Mutating an antibody against Campylobacter beta-lactamase

The target is a beta-lactamase from Campylobacter, possibly a single domain of it.

Target sequence: MRAVSRGEWANAVQYFTAACYNYNDNEAGSCKELGVIYEYGKGGAGPQRVKKNDALSKQAYAQCCKKSGGLMRECCKKVGK

Starting antibody Fv, numbered sequentially along each chain: VH: QVQLLESGAVLARPGTSVKISCKASGFTFTGDITHWVKQRPGQGLEWIGGNDEVLGEKMYDPKFQGRVTITADTSTSTVFMELSSLRSEDTAVYYCARGTPGGILYWGQGTLVTVSS VL: DIQMTQSPSSLSASVGDRVTITCKASQDISYLLSWYQQKPEKAPKSLIYYTNILADGVPSRFSGSGSGTDYTLTISSLQPEDFATYYCLQLDEEPATFGGGTKVEIK

Here is the predicted structure of the unmutated complex.
Amino acid sequence: MRAVSRGEWANAVQYFTAACYNYNDNEAGSCKELGVIYEYGKGGAGPQRVKKNDALSKQAYAQCCKKSGGLMRECCKKVGK
Amino acid sequence: QVQLLESGAVLARPGTSVKISCKASGFTFTGDITHWVKQRPGQGLEWIGGNDEVLGEKMYDPKFQGRVTITADTSTSTVFMELSSLRSEDTAVYYCARGTPGGILYWGQGTLVTVSS
Amino acid sequence: DIQMTQSPSSLSASVGDRVTITCKASQDISYLLSWYQQKPEKAPKSLIYYTNILADGVPSRFSGSGSGTDYTLTISSLQPEDFATYYCLQLDEEPATFGGGTKVEIK
Repeated sequence: MRAVSRGEWANAVQYFTAACYNYNDNEAGSCKELGVIYEYGKGGAGPQRVKKNDALSKQAYAQCCKKSGGLMRECCKKVGK
Repeated sequence: QVQLLESGAVLARPGTSVKISCKASGFTFTGDITHWVKQRPGQGLEWIGGNDEVLGEKMYDPKFQGRVTITADTSTSTVFMELSSLRSEDTAVYYCARGTPGGILYWGQGTLVTVSS
Repeated sequence: DIQMTQSPSSLSASVGDRVTITCKASQDISYLLSWYQQKPEKAPKSLIYYTNILADGVPSRFSGSGSGTDYTLTISSLQPEDFATYYCLQLDEEPATFGGGTKVEIK
């Protein structure tokens, strides 16, 4: 998704949310990206700001771990697996 | 597609308890959040609480936390809400709902609970 | 608790009109705002989640926008079947909270 490379963080979150919570596939990478964005917050005070959100980060990493079948260890470690 | 089927209407006395079931059928959302939503006659929607099956966490509005218990049975795709110490203001339709962290996607048909004095 | 102020509380409009409903949160809810339609004696129906993602099967005349504290549901060309009450919901902080609702009446 090109929005991250251009610093369009709010747009990136919209795309990653749609992809991560698409239950018709096992694509986990969008969930990982979403987890990272919420873990740290992105975009400072700008119009594309996404505030840090530990609960949403944890949920995204948990979905990443689940969709990857446990194979994305960086995601699973974030939720104690 | 996913369907949420709630248990039938209840007529209850004050001071008793009610337990409502919500069964998901069709496609299973094992990573979803289940919500419970109250609607009194002629009034708006009120969030009661929920169950995050991915994190194994339960959530409650503090106004209900002492009287509401949410449980789940993942082997039957069923979530339950028990409301104790019933009062007349608990007369309402109770919806189960399921969704993502960004919003609810599916709604049950609602369970009418009538508390008669 | 996050207070959701939904306006207007009711409106009347003609078929074909553009309708705008707003929700204002008491604090930044970071796009975690969704919209629901409810017809009399029926369960709510999901329209939009995460500010602007259209739920499956929802007509493209429905759209959502907003950021921070201010969010909008737009119906670009009102249809007779759009007679309903509309609610917003924030999911940023527990407890989740609904707006008070907007009753849309069609002339």

All structures and binding outcomes here come from computation, and none has been measured.

Round 1 tries heavy-chain T30S + light-chain S30N, and the score is essentially unchanged. Heavy-chain T30 hydrogen-bonds to target K66, which serine only grazes. The light-chain asparagine keeps its contact with target K51 and adds a hydrogen bond to that residue's backbone. The effects may cancel, and the starting antibody remains the working design.

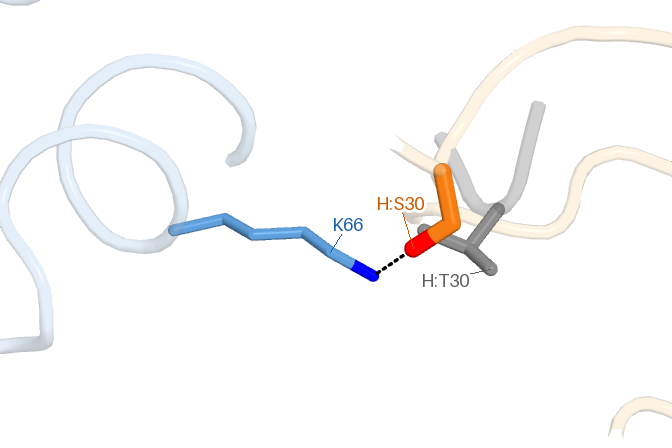
Heavy-chain T30S beside target K66, with the old side chain in gray, the new one in orange and the target in blue. The close-ups each come from a single predicted structure, whose polar contacts are dashed; the discussion ignores those that don't recur across predictions.

Round 2, heavy-chain D32W + V54Y, is a predicted loss. D32 hydrogen-bonds to target Y23, and V54 rests against target A62. The variant cannot be placed reliably, so its contacts are unknown, but one or both large rings may be too bulky here.

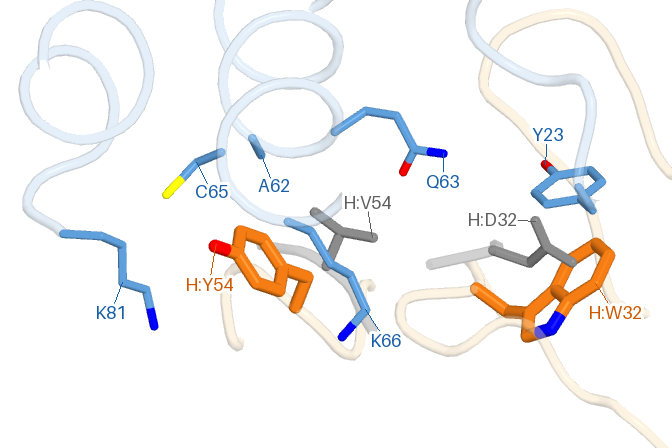
Heavy-chain D32W + V54Y with target Y23, A62, Q63 and K66.

Heavy-chain L55Q, in round 3, is inferior by the score. This CDR-H2 leucine lies along target K58 and Q59, helix residues whose polar tips sit on nonpolar stems. Glutamine yields no dependable structure, and probably covers those stems less well.

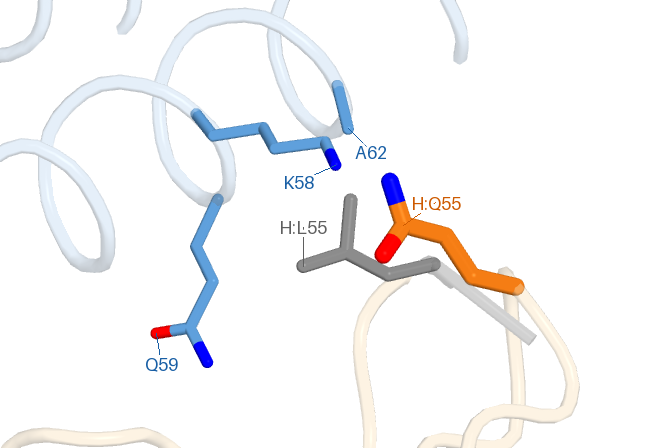
Heavy-chain L55Q laid onto the earlier design's pose, with target K58, Q59 and A62.

Round 4 brings light-chain Y31S + Y50H and a predicted loss. Y31 touches target A10, while Y50 covers target V13 and Q14 and hydrogen-bonds to target Y38. Both replacements offer that helix less nonpolar surface, though the uncertain pose leaves the cause open.

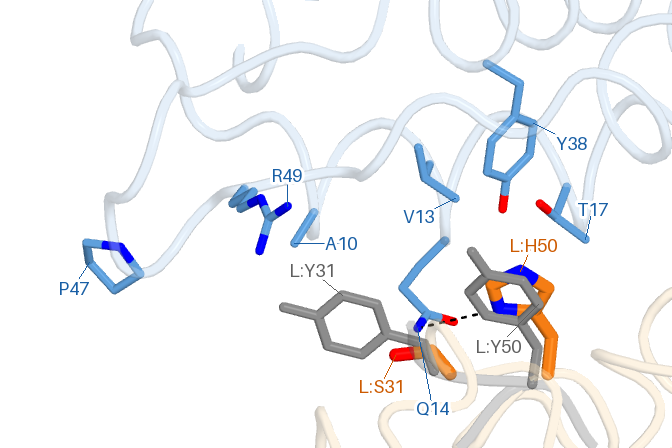
Light-chain Y31S + Y50H with target A10, V13, Q14 and Y38.

In round 5, light-chain D92S is inferior by the score. The CDR-L3 aspartate forms a salt bridge with target K51. The serine variant has no trustworthy pose, and presumably gives up the charge pair without supplying anything in return.

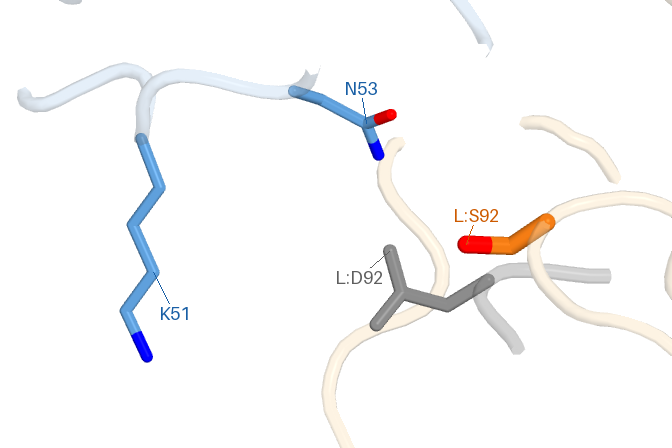
Light-chain D92S with target K51 and N53.

Round 6 combines heavy-chain F29M + light-chain D92W for a predicted gain. The salt bridge goes again, but tryptophan spreads across target Y38, K51, N53 and L56, with a backbone hydrogen bond to N53. Nearby, light-chain D28 trades its backbone hydrogen bond to target K51 for packing. Heavy-chain F29 only brushed target Y23, and methionine makes no lasting contact. The broad ring is the likelier contributor, though it is not tested alone. Both mutations enter the working design.

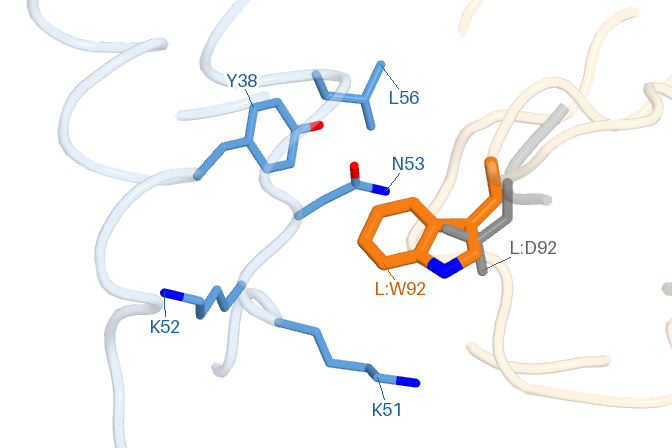
Light-chain D92W with target Y38, K51, N53 and L56.

With heavy-chain P101S + light-chain Y50K, round 7 gives a large predicted loss. The CDR-H3 proline sits against target Y21 and Q59, and the tyrosine against target V13 and Q14. No reliable pose emerges. Serine may loosen the loop, and lysine may suit the partly nonpolar patch poorly.

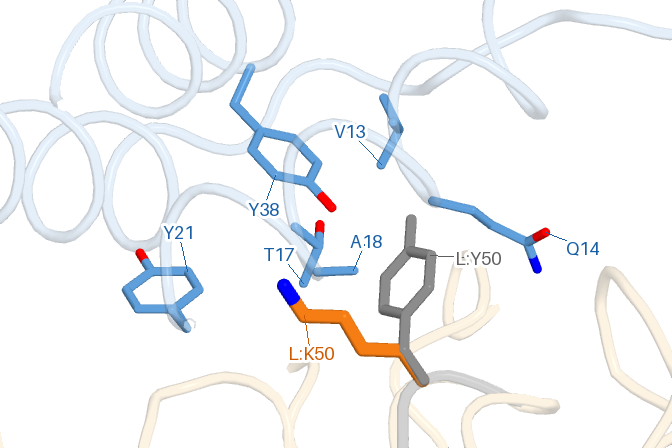
Light-chain Y50K laid onto the earlier design's pose, with target V13, Q14 and Y38.

Round 8, heavy-chain D32N + light-chain W92H, is far inferior by the score. D32 now lies just within reach of target K66, and asparagine removes its charge. Histidine is probably too small to span target K51, N53 and L56 as tryptophan does. With the complex unresolved, either could be responsible.

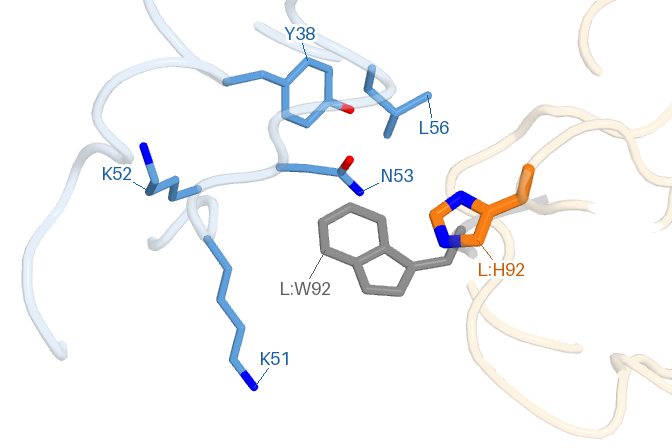
Light-chain W92H with target Y38, K51, N53 and L56.

A large predicted loss follows heavy-chain L55Y + light-chain Y31D in round 9. The leucine nestles among target K58, Q59 and A62, where a rigid ring may not fit. Aspartate puts a charge where Y31 meets nonpolar target A10. Both explanations are guesses, since the variant cannot be placed with confidence.

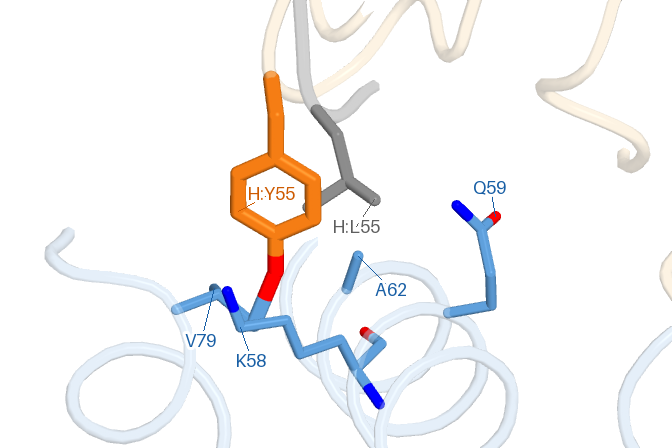
Heavy-chain L55Y with target K58, Q59, A62 and V79.

Round 10 tests light-chain Y50Q + W92G and comes out level by the score. The antibody shifts on the target. Q50 meets target Y21 instead of V13 and Q14, and G92 gives up the tryptophan's contacts and makes a backbone hydrogen bond to target Q59. Heavy-chain D52 gains a salt bridge to target K66, while heavy-chain L55 moves from target K58 and Q59 to K66. This different arrangement apparently compensates for the missing rings, but the working design stays as it is.

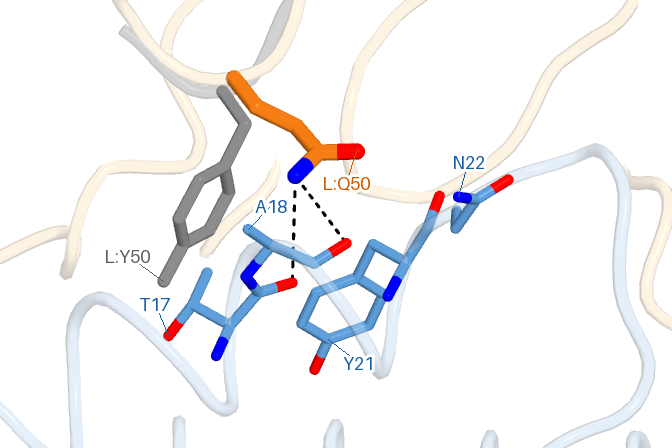
Light-chain Y50Q with the old binder laid onto the new pose, beside target T17, A18, Y21 and N22.

Heavy-chain P101W alone, in round 11, is far inferior by the score. Proline fits compactly against target Y21 and Q59 and restricts the loop's backbone. Tryptophan produces no credible pose, perhaps because it changes both the fit and the loop's shape.

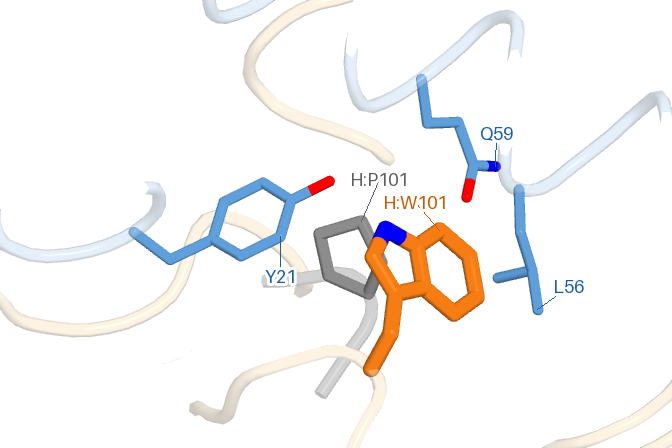
Heavy-chain P101W with target Y21, L56 and Q59.

Round 12 pairs heavy-chain L55Y + light-chain T51N, and the predicted loss is large. Again no dependable structure results. T51 has no stable target contact to lose, so suspicion falls on replacing the leucine beside target K58, Q59 and A62, although an indirect effect on CDR-L2 is possible.

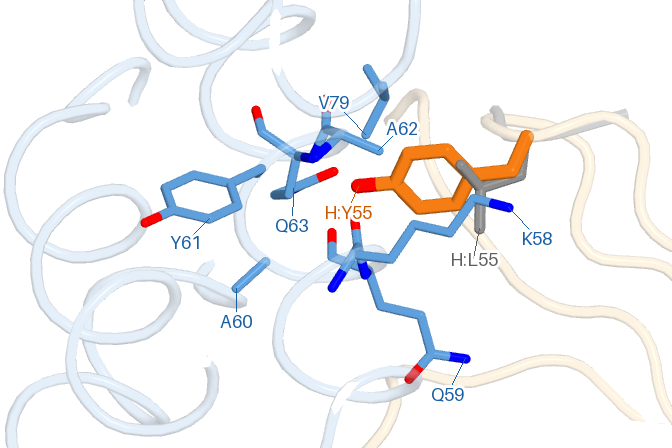
Heavy-chain L55Y laid onto the earlier design's pose, with target K58, Q59, A62 and V79.

In round 13, heavy-chain T30V + P101A proves far inferior by the score. T30 makes a backbone hydrogen bond to target K66, which valine could in principle keep, but the new pose is uncertain. Small, polar and large replacements for P101 have all accompanied losses, suggesting that proline's own shape matters against target Y21 and Q59.

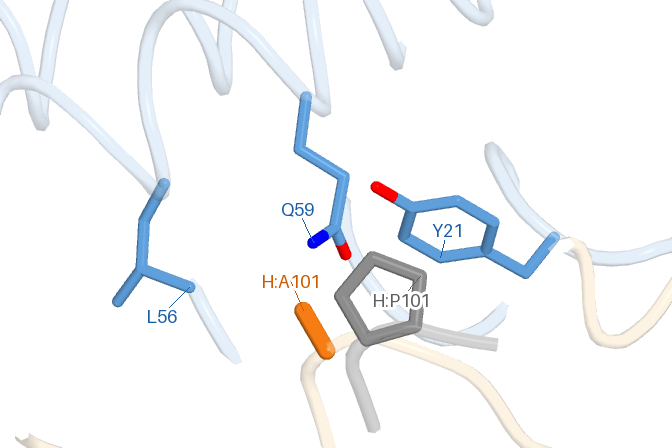
Heavy-chain P101A with target Y21, L56 and Q59.

Round 14, heavy-chain V54L + T100N, is superior by the score. Leucine keeps valine's contacts with target A62 and K66 and also reaches target Q63. Asparagine stays against target Y21, as threonine did. The extra reach may explain the gain, though the mutations are not separated. Both join the working design.

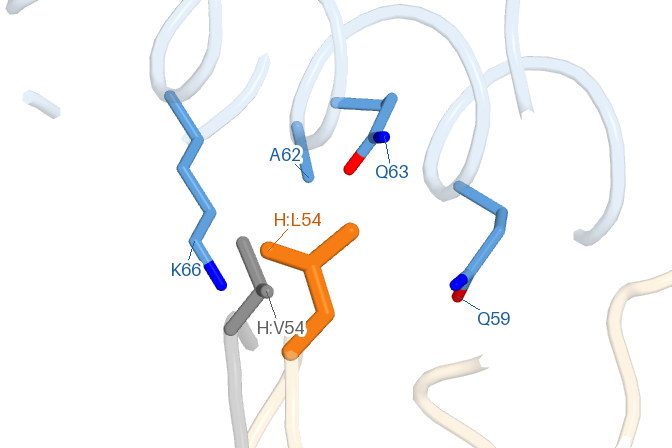
Heavy-chain V54L with target Q59, A62, Q63 and K66.

Round 15 makes a predicted gain with heavy-chain G102A. Glycine has no steady target contact, and alanine only skims target T17, while heavy-chain D32 gains a salt bridge to target K66. So light a touch explains little, and the methyl group may instead steady CDR-H3. The alanine is carried forward.

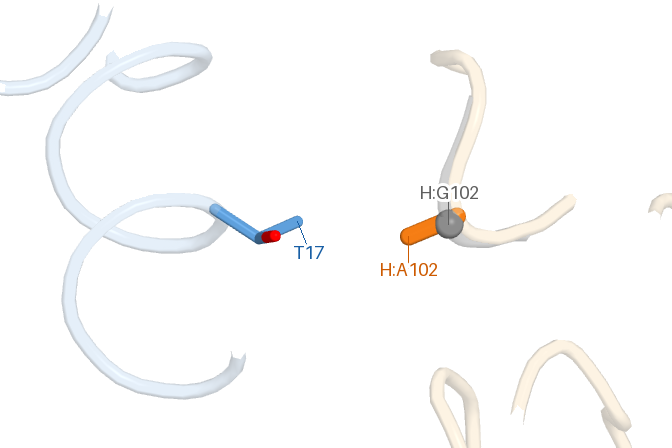
Heavy-chain G102A beside target T17.

Heavy-chain L54N + N100D, in round 16, is superior by the score. Where leucine lay against target A62, Q63 and K66, asparagine keeps touching A62 and hydrogen-bonds to its backbone and to target K81. D100 retains target Y21 and adds packing and a hydrogen bond with target Y23. Heavy-chain L55 also reaches target V79. Both short polar side chains seem to find well-placed partners, and both enter the working design.

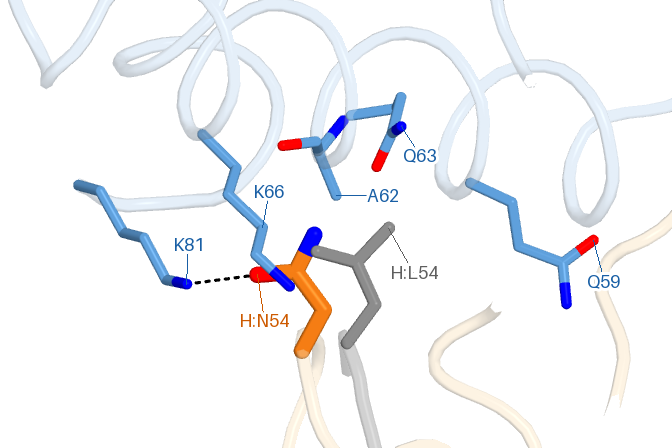
Heavy-chain L54N with target A62, Q63, K66 and K81.

Round 17 tries heavy-chain L55V + light-chain D28N, a large predicted loss. Leucine spans target K58, Q59, A62 and V79, whereas the shorter valine hardly reaches A62. Neighboring N54 loses its hold on target A62 and its backbone hydrogen bond to target K81. New hydrogen bonds from heavy-chain D52 to target Q59 and from N54 to target Q63 apparently cannot compensate. Light-chain N28 still touches target K51, so the contacts point mainly to valine, though the lost charge may matter too.

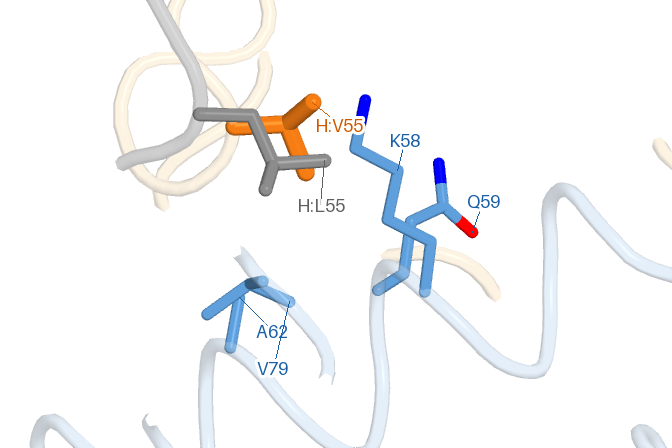
Heavy-chain L55V with target K58, Q59, A62 and V79.

The best design overall comes from round 16. It carries heavy-chain F29M + V54N + T100D + G102A and light-chain D92W, has a confidently modelled interface, and is far superior to the start by the score.

Final sequence: VH: QVQLLESGAVLARPGTSVKISCKASGFTMTGDITHWVKQRPGQGLEWIGGNDENLGEKMYDPKFQGRVTITADTSTSTVFMELSSLRSEDTAVYYCARGDPAGILYWGQGTLVTVSS VL: DIQMTQSPSSLSASVGDRVTITCKASQDISYLLSWYQQKPEKAPKSLIYYTNILADGVPSRFSGSGSGTDYTLTISSLQPEDFATYYCLQLWEEPATFGGGTKVEIK

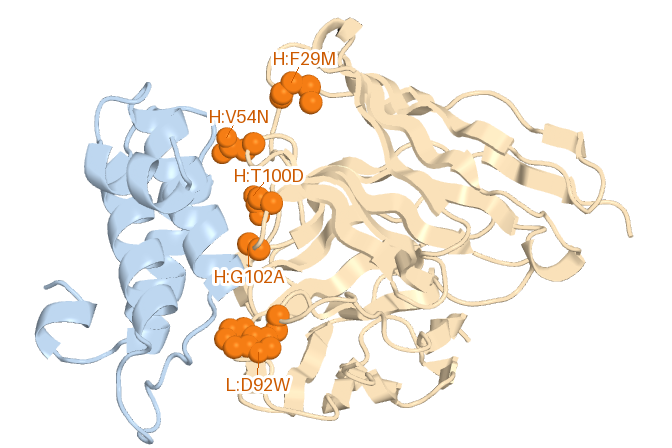
The final complex, with the target in pale blue, the antibody in pale orange and side chains that differ from the start as orange spheres.

For this target, the predictions favor close nonpolar fits bordered by short polar side chains. The best-supported anchors are heavy-chain L55, over target K58, Q59, A62 and V79, and heavy-chain P101, against target Y21 and Q59, with a small alanine next door at 102. Around them, the favored heavy-chain residues are N54 for hydrogen bonds to target A62 and K81, D100 for target Y21 and Y23, and the acids D32 and E57 for target K66 and K58. Several of these were changed only in pairs, and E57 was never varied.

On the light chain, the predictions favor tryptophan at 92 across target K51, N53 and L56, and tyrosines at 31 and 50 against target A10, V13 and Q14, although a shifted pose does about as well without W92 and Y50. They argue against replacing heavy-chain P101, making heavy-chain L55 polar, shorter or aromatic, putting large rings at heavy-chain 32 and 54 together, or removing the charge at light-chain 92 without new contacts to take its place.